Interviewer: The starting design is a 77-residue minibinder against a LysR substrate binding domain-containing protein from Actinomycetes.

Target: MDAAEADALVEPLTTLVSAFSHRHPGVSVAIKAAFTSRDVIDMVRTGAVELGLLASAGPVPHKEVVSHALGRQRFVLMVPADRPFADRTGVECQELAGQRLIVGQPGTGMRAYVDALREQGIEFTVAAETEHRVSLMPLVLAGVGLAVVTDSWRDVARRLGARVLDIDPETTLDIALVSRRGILSPAAAAFVTAATSAAISAANG

Starting binder: SREIRDRAFRSLERFGRRIAREGYRVRTLEFPFEDDEDLAVYVWDADGEPVGVFVTTDRGELFVYIFSEEFREVVNQ

A model of the two together, with the target as the first chain:
């Protein structure tokens, strides 16, 4: 079974694949990287993959694609324990000007968000560019820079000694698995069921 | 696998001890991330500036960030 995602730093796909593989060891899941969310939709539409993971600001407006909701995430700012922004619970996005930021690869939602800030004239320094989410927390904790992440990182960040601040105005993403209309393969159907069950559990917890 | 993870973690921990003997401040932290554990070695100079971050996964992948040319020379010894 092939699945695609454009934003490796928005965490559901690798987590979902890990949980699914544990429960279904006889099923192979291949993850294909896509450049953009539009590319994910196109890969699903053309059958290059059976499932796509989509992070978008709004609903998927495509007749040939079915969306299976996994939840909503919002962008937040992860900072080292002491500074900058001591004693704050939130920032205006303009306050990112002059900061050192850790950014994602082009084509990720993390990168797209900060690129949009730069387009608005909010200038920051890129302190590091990460290819993998595993480096993000270590880089922030080391004091290399700040990171814009999704709200799903809040609990892990707190446990490991980072702070998470809200960003105003709020930018949210709808997280969904997308598939073509029609009957899914047994493996894909099982994957969708597992993913939506996990998302319901996470939302209620 | 478990063997790959253990080898990668031991190698990175050994590297961290070497860097500490060179006079850098070094901290090693295991990162529980979902069901996986990753290991990170953090390096700061005497002034408290981060000069390096090294992360290995349980699959043996290594991600290296070096922010000081002086430290890069130490790494390459």
């Amino acid at each position: 079974m092939d699945a695609a995602e454009a934003d490796a730093l928005v965490e559901p796909l690798t987590t979902l694949v890990s949980a699914f593989s544990h429960r279904h060891p006889g099923v192979s899941v291949a993850i294909k990287a896509a450049f953009t969310s539009r590319d994910v939709i196109d890969m699903v539409r053309t059958g290059a993959v059976e499932l796509g993971l989509l992070a978008s600001a709004g609903p998927v407006p495509h007749k040939e694609v079915v969306s299976h909701a996994l939840g909503r995430q919002r962008f937040v700012l992860m900072v080292p324990a002491d500074r900058p922004f001591a004693d704050r619970t939130g920032v205006e996005c303009q306050e990112l000007a002059g900061q050192r930021l850790i950014v994602g690869q082009p084509g990720t939602g993390m990168r797209a968000y900060v690129d949009a800030l730069r387009e608005q004239g909010i200038e920051f320094t890129v302190a590091a560019e990460t290819e993998h989410r595993v480096s993000l927390m270590p880089l922030v904790l080391a004091g290399v820079g700040l990171a814009v992440v999704t709200d799903s990182w809040r609990d892990v960040a707190r446990r490991l000694g980072a702070r998470v601040l809200d960003i105003d105005p709020e930018t949210t993403l709808d997280i969904a698995l997308v598939s073509r209309r029609g009957i899914l393969s047994p493996a894909a159907a099982a994957f969708v069921t597992a993913a939506t069950s996990a998302a319901i559990s996470a939302a209620n917890g | 696998s478990r063997e790959i993870r253990d080898r990668a973690f031991r190698s990175l921990e050994r590297f961290g001890r070497r860097i500490a003997r060179e006079g850098y401040r070094v901290r090693t932290l295991e990162f529980p991330f979902e069901d996986d554990e990753d290991l990170a070695v953090y390096v700061w100079d005497a002034d408290g500036e981060p000069v390096g971050v090294f992360v290995t996964t349980d699959r043996g992948e290594l991600f290296v960030y070096i922010f000081s040319e002086e430290f890069r020379e130490v790494v390459n010894q």

How does it sit?

Designer: The structures and binding effects are all computed, not measured, and may be mistaken. The binder lays four strands across a largely nonpolar, helical patch that includes target Val134, Pro138 and Leu139. Binder Phe33 lies against target Arg133 and Trp153, while binder Tyr65 hydrogen-bonds to target Thr130 and Ser135.

Interviewer: What does Tyr65→Arg do to the binder?

Designer: It comes out far behind the start in the prediction. Besides its hydrogen bonds, tyrosine rests against target Leu139, a surface that probably suits a charged side chain poorly. The mutant cannot be placed reliably, so its contacts are unknown.

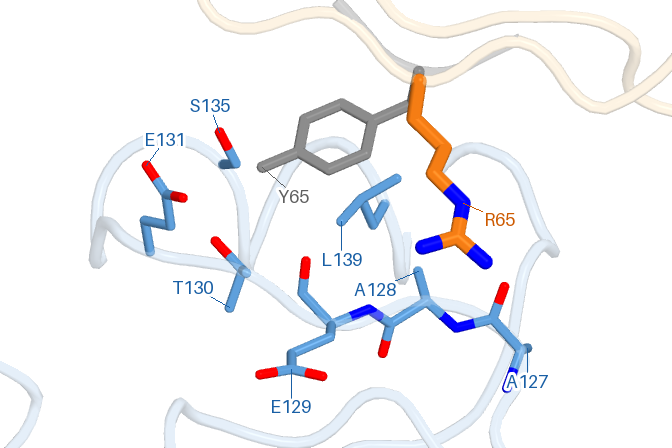
Tyr65→Arg is overlaid on the starting pose near target Thr130, Ser135 and Leu139, with the old side chain gray, the new one orange and target residues blue. The close-ups each come from a single predicted structure, whose polar contacts are dashed; some don't hold up in repeat predictions, and the text doesn't count them.

Interviewer: And Asp38→Ile, in the second strand?

Designer: The predicted effect is large and positive, making this the best design so far. Both side chains touch target Val134, but isoleucine offers it hydrocarbon in place of a charge, which likely explains the gain. Elsewhere, binder Asp35 gains a hydrogen bond to target Ser18, and binder Glu49 a salt bridge to target Arg100. Ile38 carries forward.

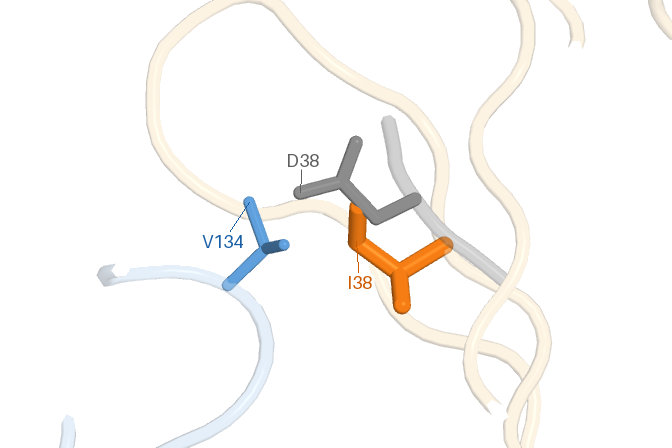
Asp38→Ile is shown beside target Val134.

Interviewer: What about Phe33→Trp + Ala40→Trp + Phe63→His?

Designer: That mutant is inferior by the score to the best design so far. Both tryptophans reach additional target residues, including Met137, but His63 loses target Val134 and binder Phe31 leaves target Pro138. The added bulk may disturb the fit, though no single substitution can be blamed.

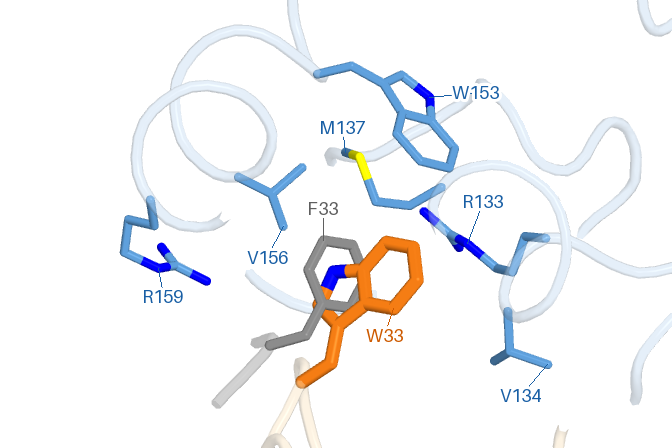
Phe33→Trp is shown with target Arg133, Met137, Trp153 and Val156.

Interviewer: Arg14→Glu, in the binder's first helix?

Designer: The prediction is essentially unchanged. Neither residue keeps contact with the target, which probably makes the charge reversal harmless.

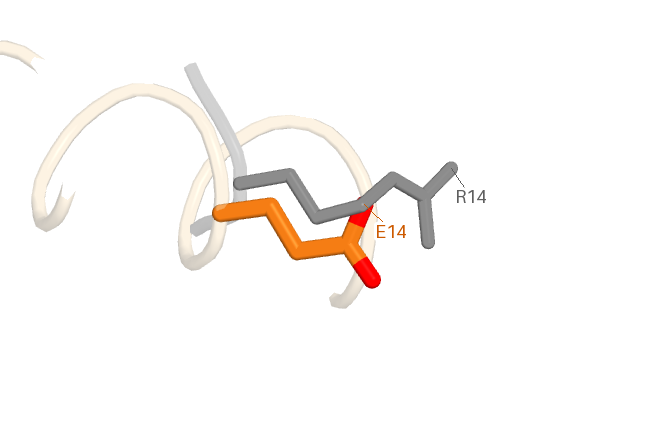
Arg14→Glu is shown with no target residue close enough to draw.

Interviewer: How does Tyr65→Trp fare?

Designer: It comes out behind. Tryptophan still touches target Ser135 and Leu139, but the hydrogen bonds disappear, and binder Phe67 loses target Ala128 and Leu139. Taken with the arginine mutant, this suggests a site suited to tyrosine's particular ring and hydroxyl.

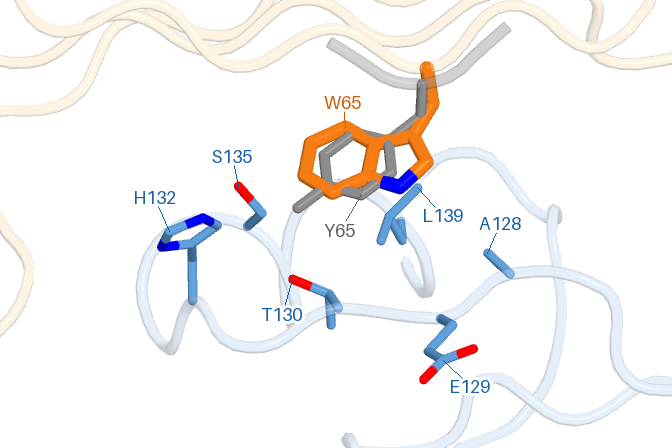
Tyr65→Trp appears beside target Thr130, Ser135 and Leu139.

Interviewer: And Glu3→Asp + Glu49→Gly + Phe63→Leu?

Designer: Together they are about level by the score. Position 3 has no lasting target contact either way. Gly49 gives up the salt bridge to target Arg100, and Leu63 keeps target His132 but loses Val134, so those lost contacts appear dispensable.

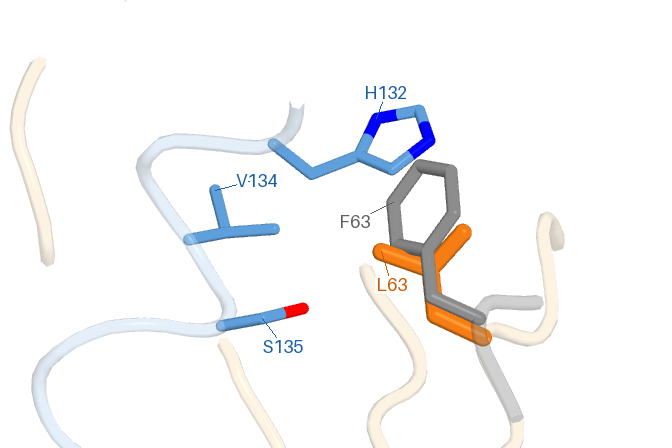
Phe63→Leu is shown near target His132, Val134 and Ser135.

Interviewer: Phe31→Met, in the first strand?

Designer: The predicted effect is neutral. Methionine lets go of target Pro138 but stays against Leu160, where a flexible nonpolar chain seems to serve as well as a ring.

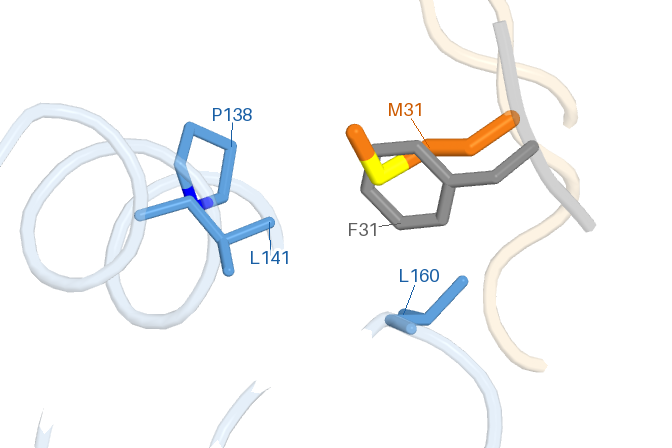
Phe31→Met appears with target Pro138, Leu141 and Leu160.

Interviewer: What happens with Phe33→Glu?

Designer: It is far inferior by the score. Phenylalanine nestles among target Arg133, Val134, Trp153 and Val156, and glutamate holds on to none of them. Neighboring binder Glu34 also loses its salt bridge to Arg133. Despite that arginine's charge, the site apparently calls for nonpolar bulk.

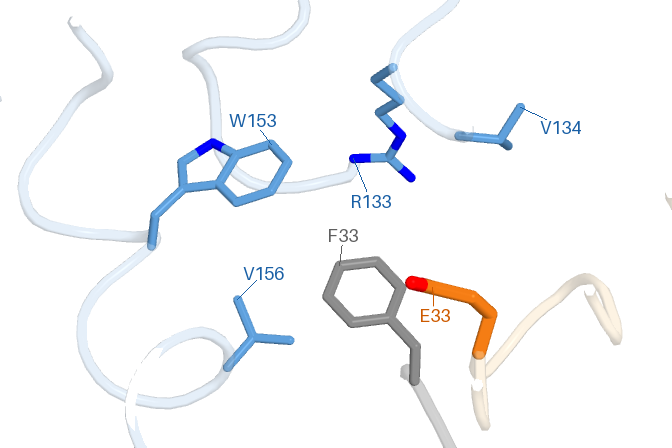
Phe33→Glu is shown among target Arg133, Val134, Trp153 and Val156.

Interviewer: And Pro50→Leu, in a binder loop?

Designer: The predicted effect is negative. Proline sits against target Val144, while leucine only grazes it and Ala142. Binder Trp44 also loses its packing on target Ala142 and its hydrogen bond to that residue's backbone. Proline's rigidity may keep this edge in position.

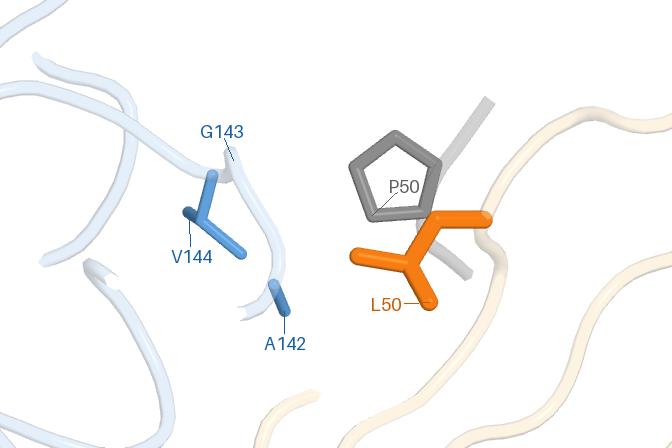
Pro50→Leu appears beside target Ala142, Gly143 and Val144.

Interviewer: What about Phe63→Gln, in the fourth strand?

Designer: It comes out about even. Glutamine loses target Val134 but stays against His132 and adds a hydrogen bond to it, while binder Thr57 picks up Val134. An aromatic ring seems optional here.

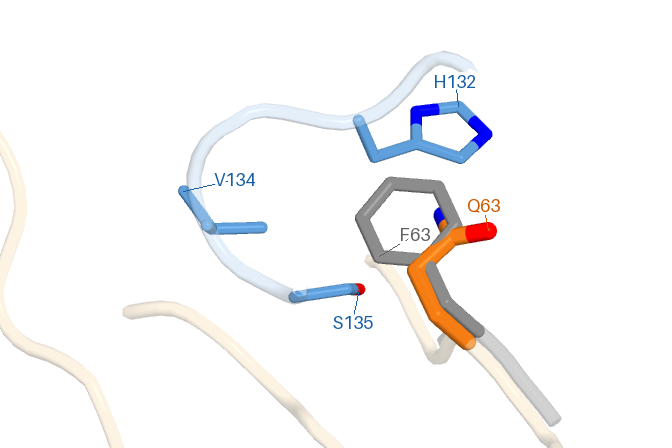
Phe63→Gln is shown with target His132, Val134 and Ser135.

Interviewer: Pro32→Ile?

Designer: The prediction hardly moves. Either side chain merely brushes target Arg159, so there is probably little to gain or lose.

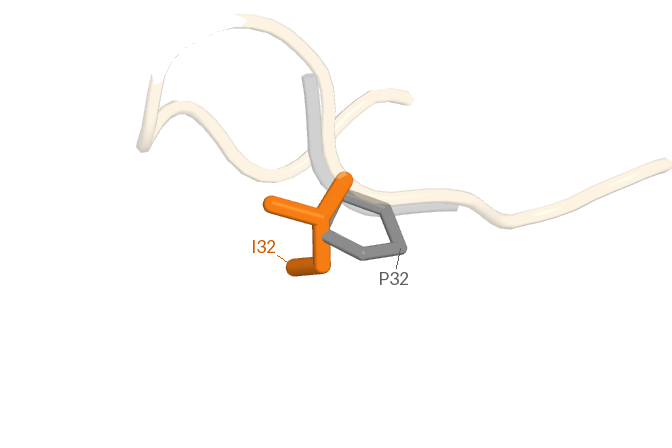
Pro32→Ile appears with no target residue near enough to draw.

Interviewer: And Val55→Ile, in the third strand?

Designer: By the score, it is roughly a tie. The slightly larger side chain keeps target Ser135 and Pro138 and loses Val134, an exchange the interface seems to tolerate.

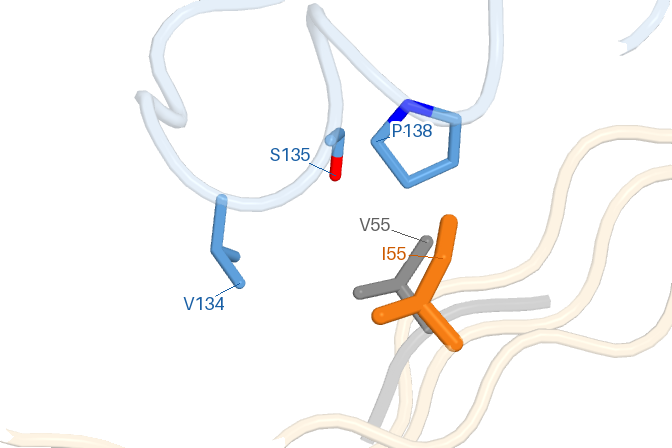
Val55→Ile is shown beside target Val134, Ser135 and Pro138.

Interviewer: How does Phe33→Ser fare?

Designer: It falls far behind in the prediction. Of the ring's target partners, serine only skims Val134, and binder Glu34 again loses its salt bridge. Since serine is uncharged, missing nonpolar bulk is the likely problem it shares with glutamate.

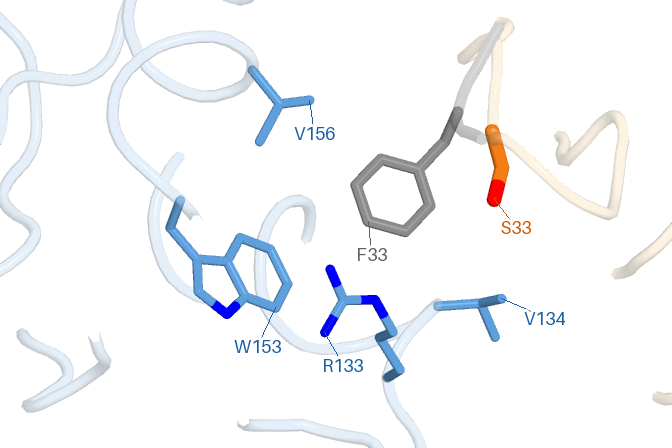
Phe33→Ser appears among target Arg133, Val134, Trp153 and Val156.

Interviewer: What about Phe31→Leu + Glu34→Gly + Phe63→Trp?

Designer: The predicted effect is strongly negative. Leu31 keeps target Pro138 and Leu160, Trp63 trades target Val134 for a hydrogen bond to His132, and Gly34 loses the salt bridge to target Arg133. That loss, a looser loop or tryptophan's size could each contribute, but this mutant cannot separate them.

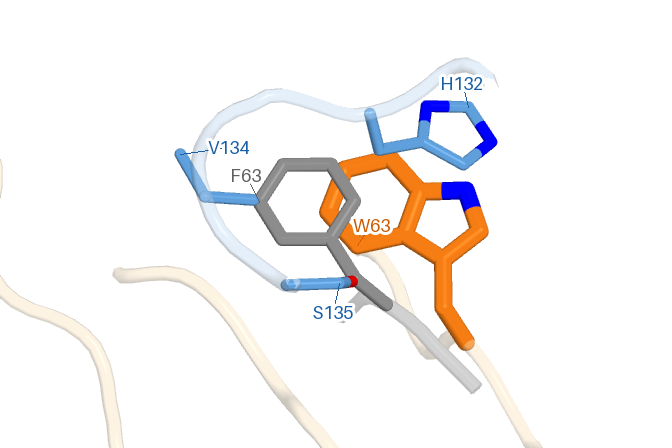
Phe63→Trp is shown near target His132, Val134 and Ser135.

Interviewer: And Glu13→Leu + Glu22→Arg + Tyr42→Leu?

Designer: This mutant is superior by the score and becomes the best design so far, with all three substitutions carried forward. Helix positions 13 and 22 make no lasting target contact before or after. Leu42, in the second strand, touches target Pro138, Leu141 and Ala142 just as tyrosine does, and binder Glu49 loses its salt bridge. Leucine may suit that nonpolar patch, but the contacts neither explain the gain nor assign it to one substitution.

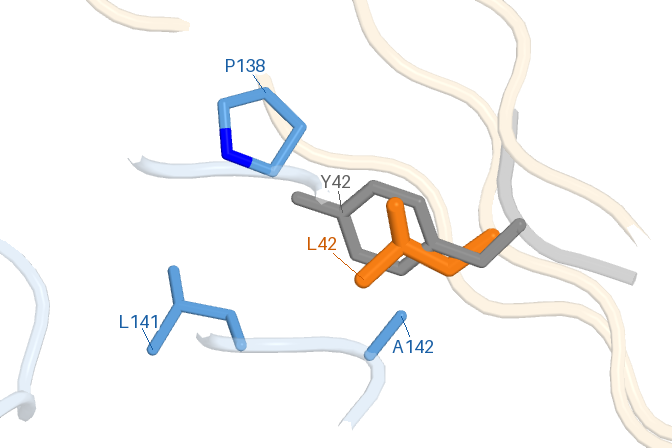
Tyr42→Leu appears beside target Pro138, Leu141 and Ala142.

Interviewer: What does Phe31→Tyr do on that background?

Designer: It comes out about level in the prediction. Like methionine, tyrosine keeps target Leu160 and loses Pro138, again suggesting some latitude at this position.

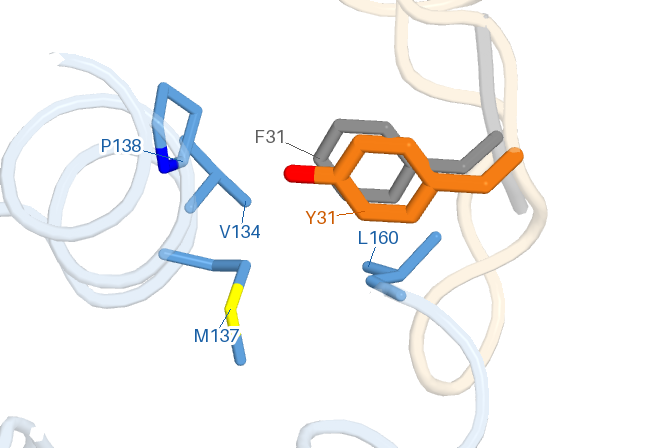
Phe31→Tyr is shown with target Met137, Pro138 and Leu160.

Interviewer: Which design is best overall?

Designer: The one carrying Glu13→Leu + Glu22→Arg + Asp38→Ile + Tyr42→Leu. It comes out far ahead of the start, with a confidently predicted interface.

Final binder: SREIRDRAFRSLLRFGRRIARRGYRVRTLEFPFEDDEILAVLVWDADGEPVGVFVTTDRGELFVYIFSEEFREVVNQ

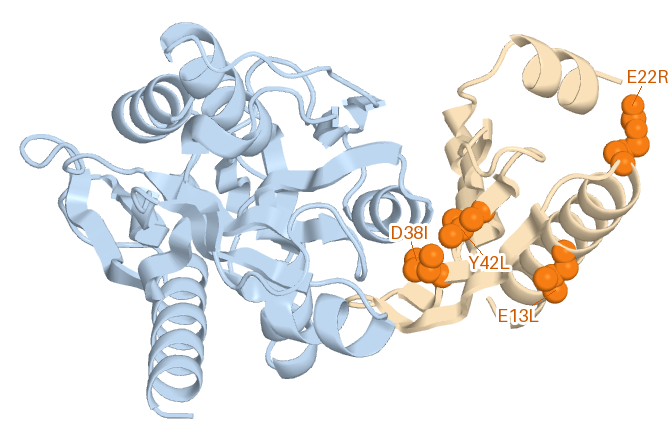
The final complex shows the target in pale blue and the binder in pale orange, with side chains that differ from the start as orange spheres.

Interviewer: So what does this target want from a binder?

Designer: The predictions favor a nonpolar sheet face over target Val134, Pro138 and Leu139. On the binder, that means isoleucine over aspartate at 38, a large hydrophobic ring like Phe33 by target Trp153, and Tyr65 hydrogen-bonding to target Thr130 and Ser135. They also favor Pro50 by target Val144, with binder Trp44 reaching the backbone of target Ala142. Choosing Leu42 and keeping Glu34 opposite target Arg133 are supported only by combined substitutions.

Binder positions 31, 32, 55 and 63 tolerate some variation. The predictions argue against small polar or acidic residues at 33, arginine or tryptophan at 65, and leucine at 50.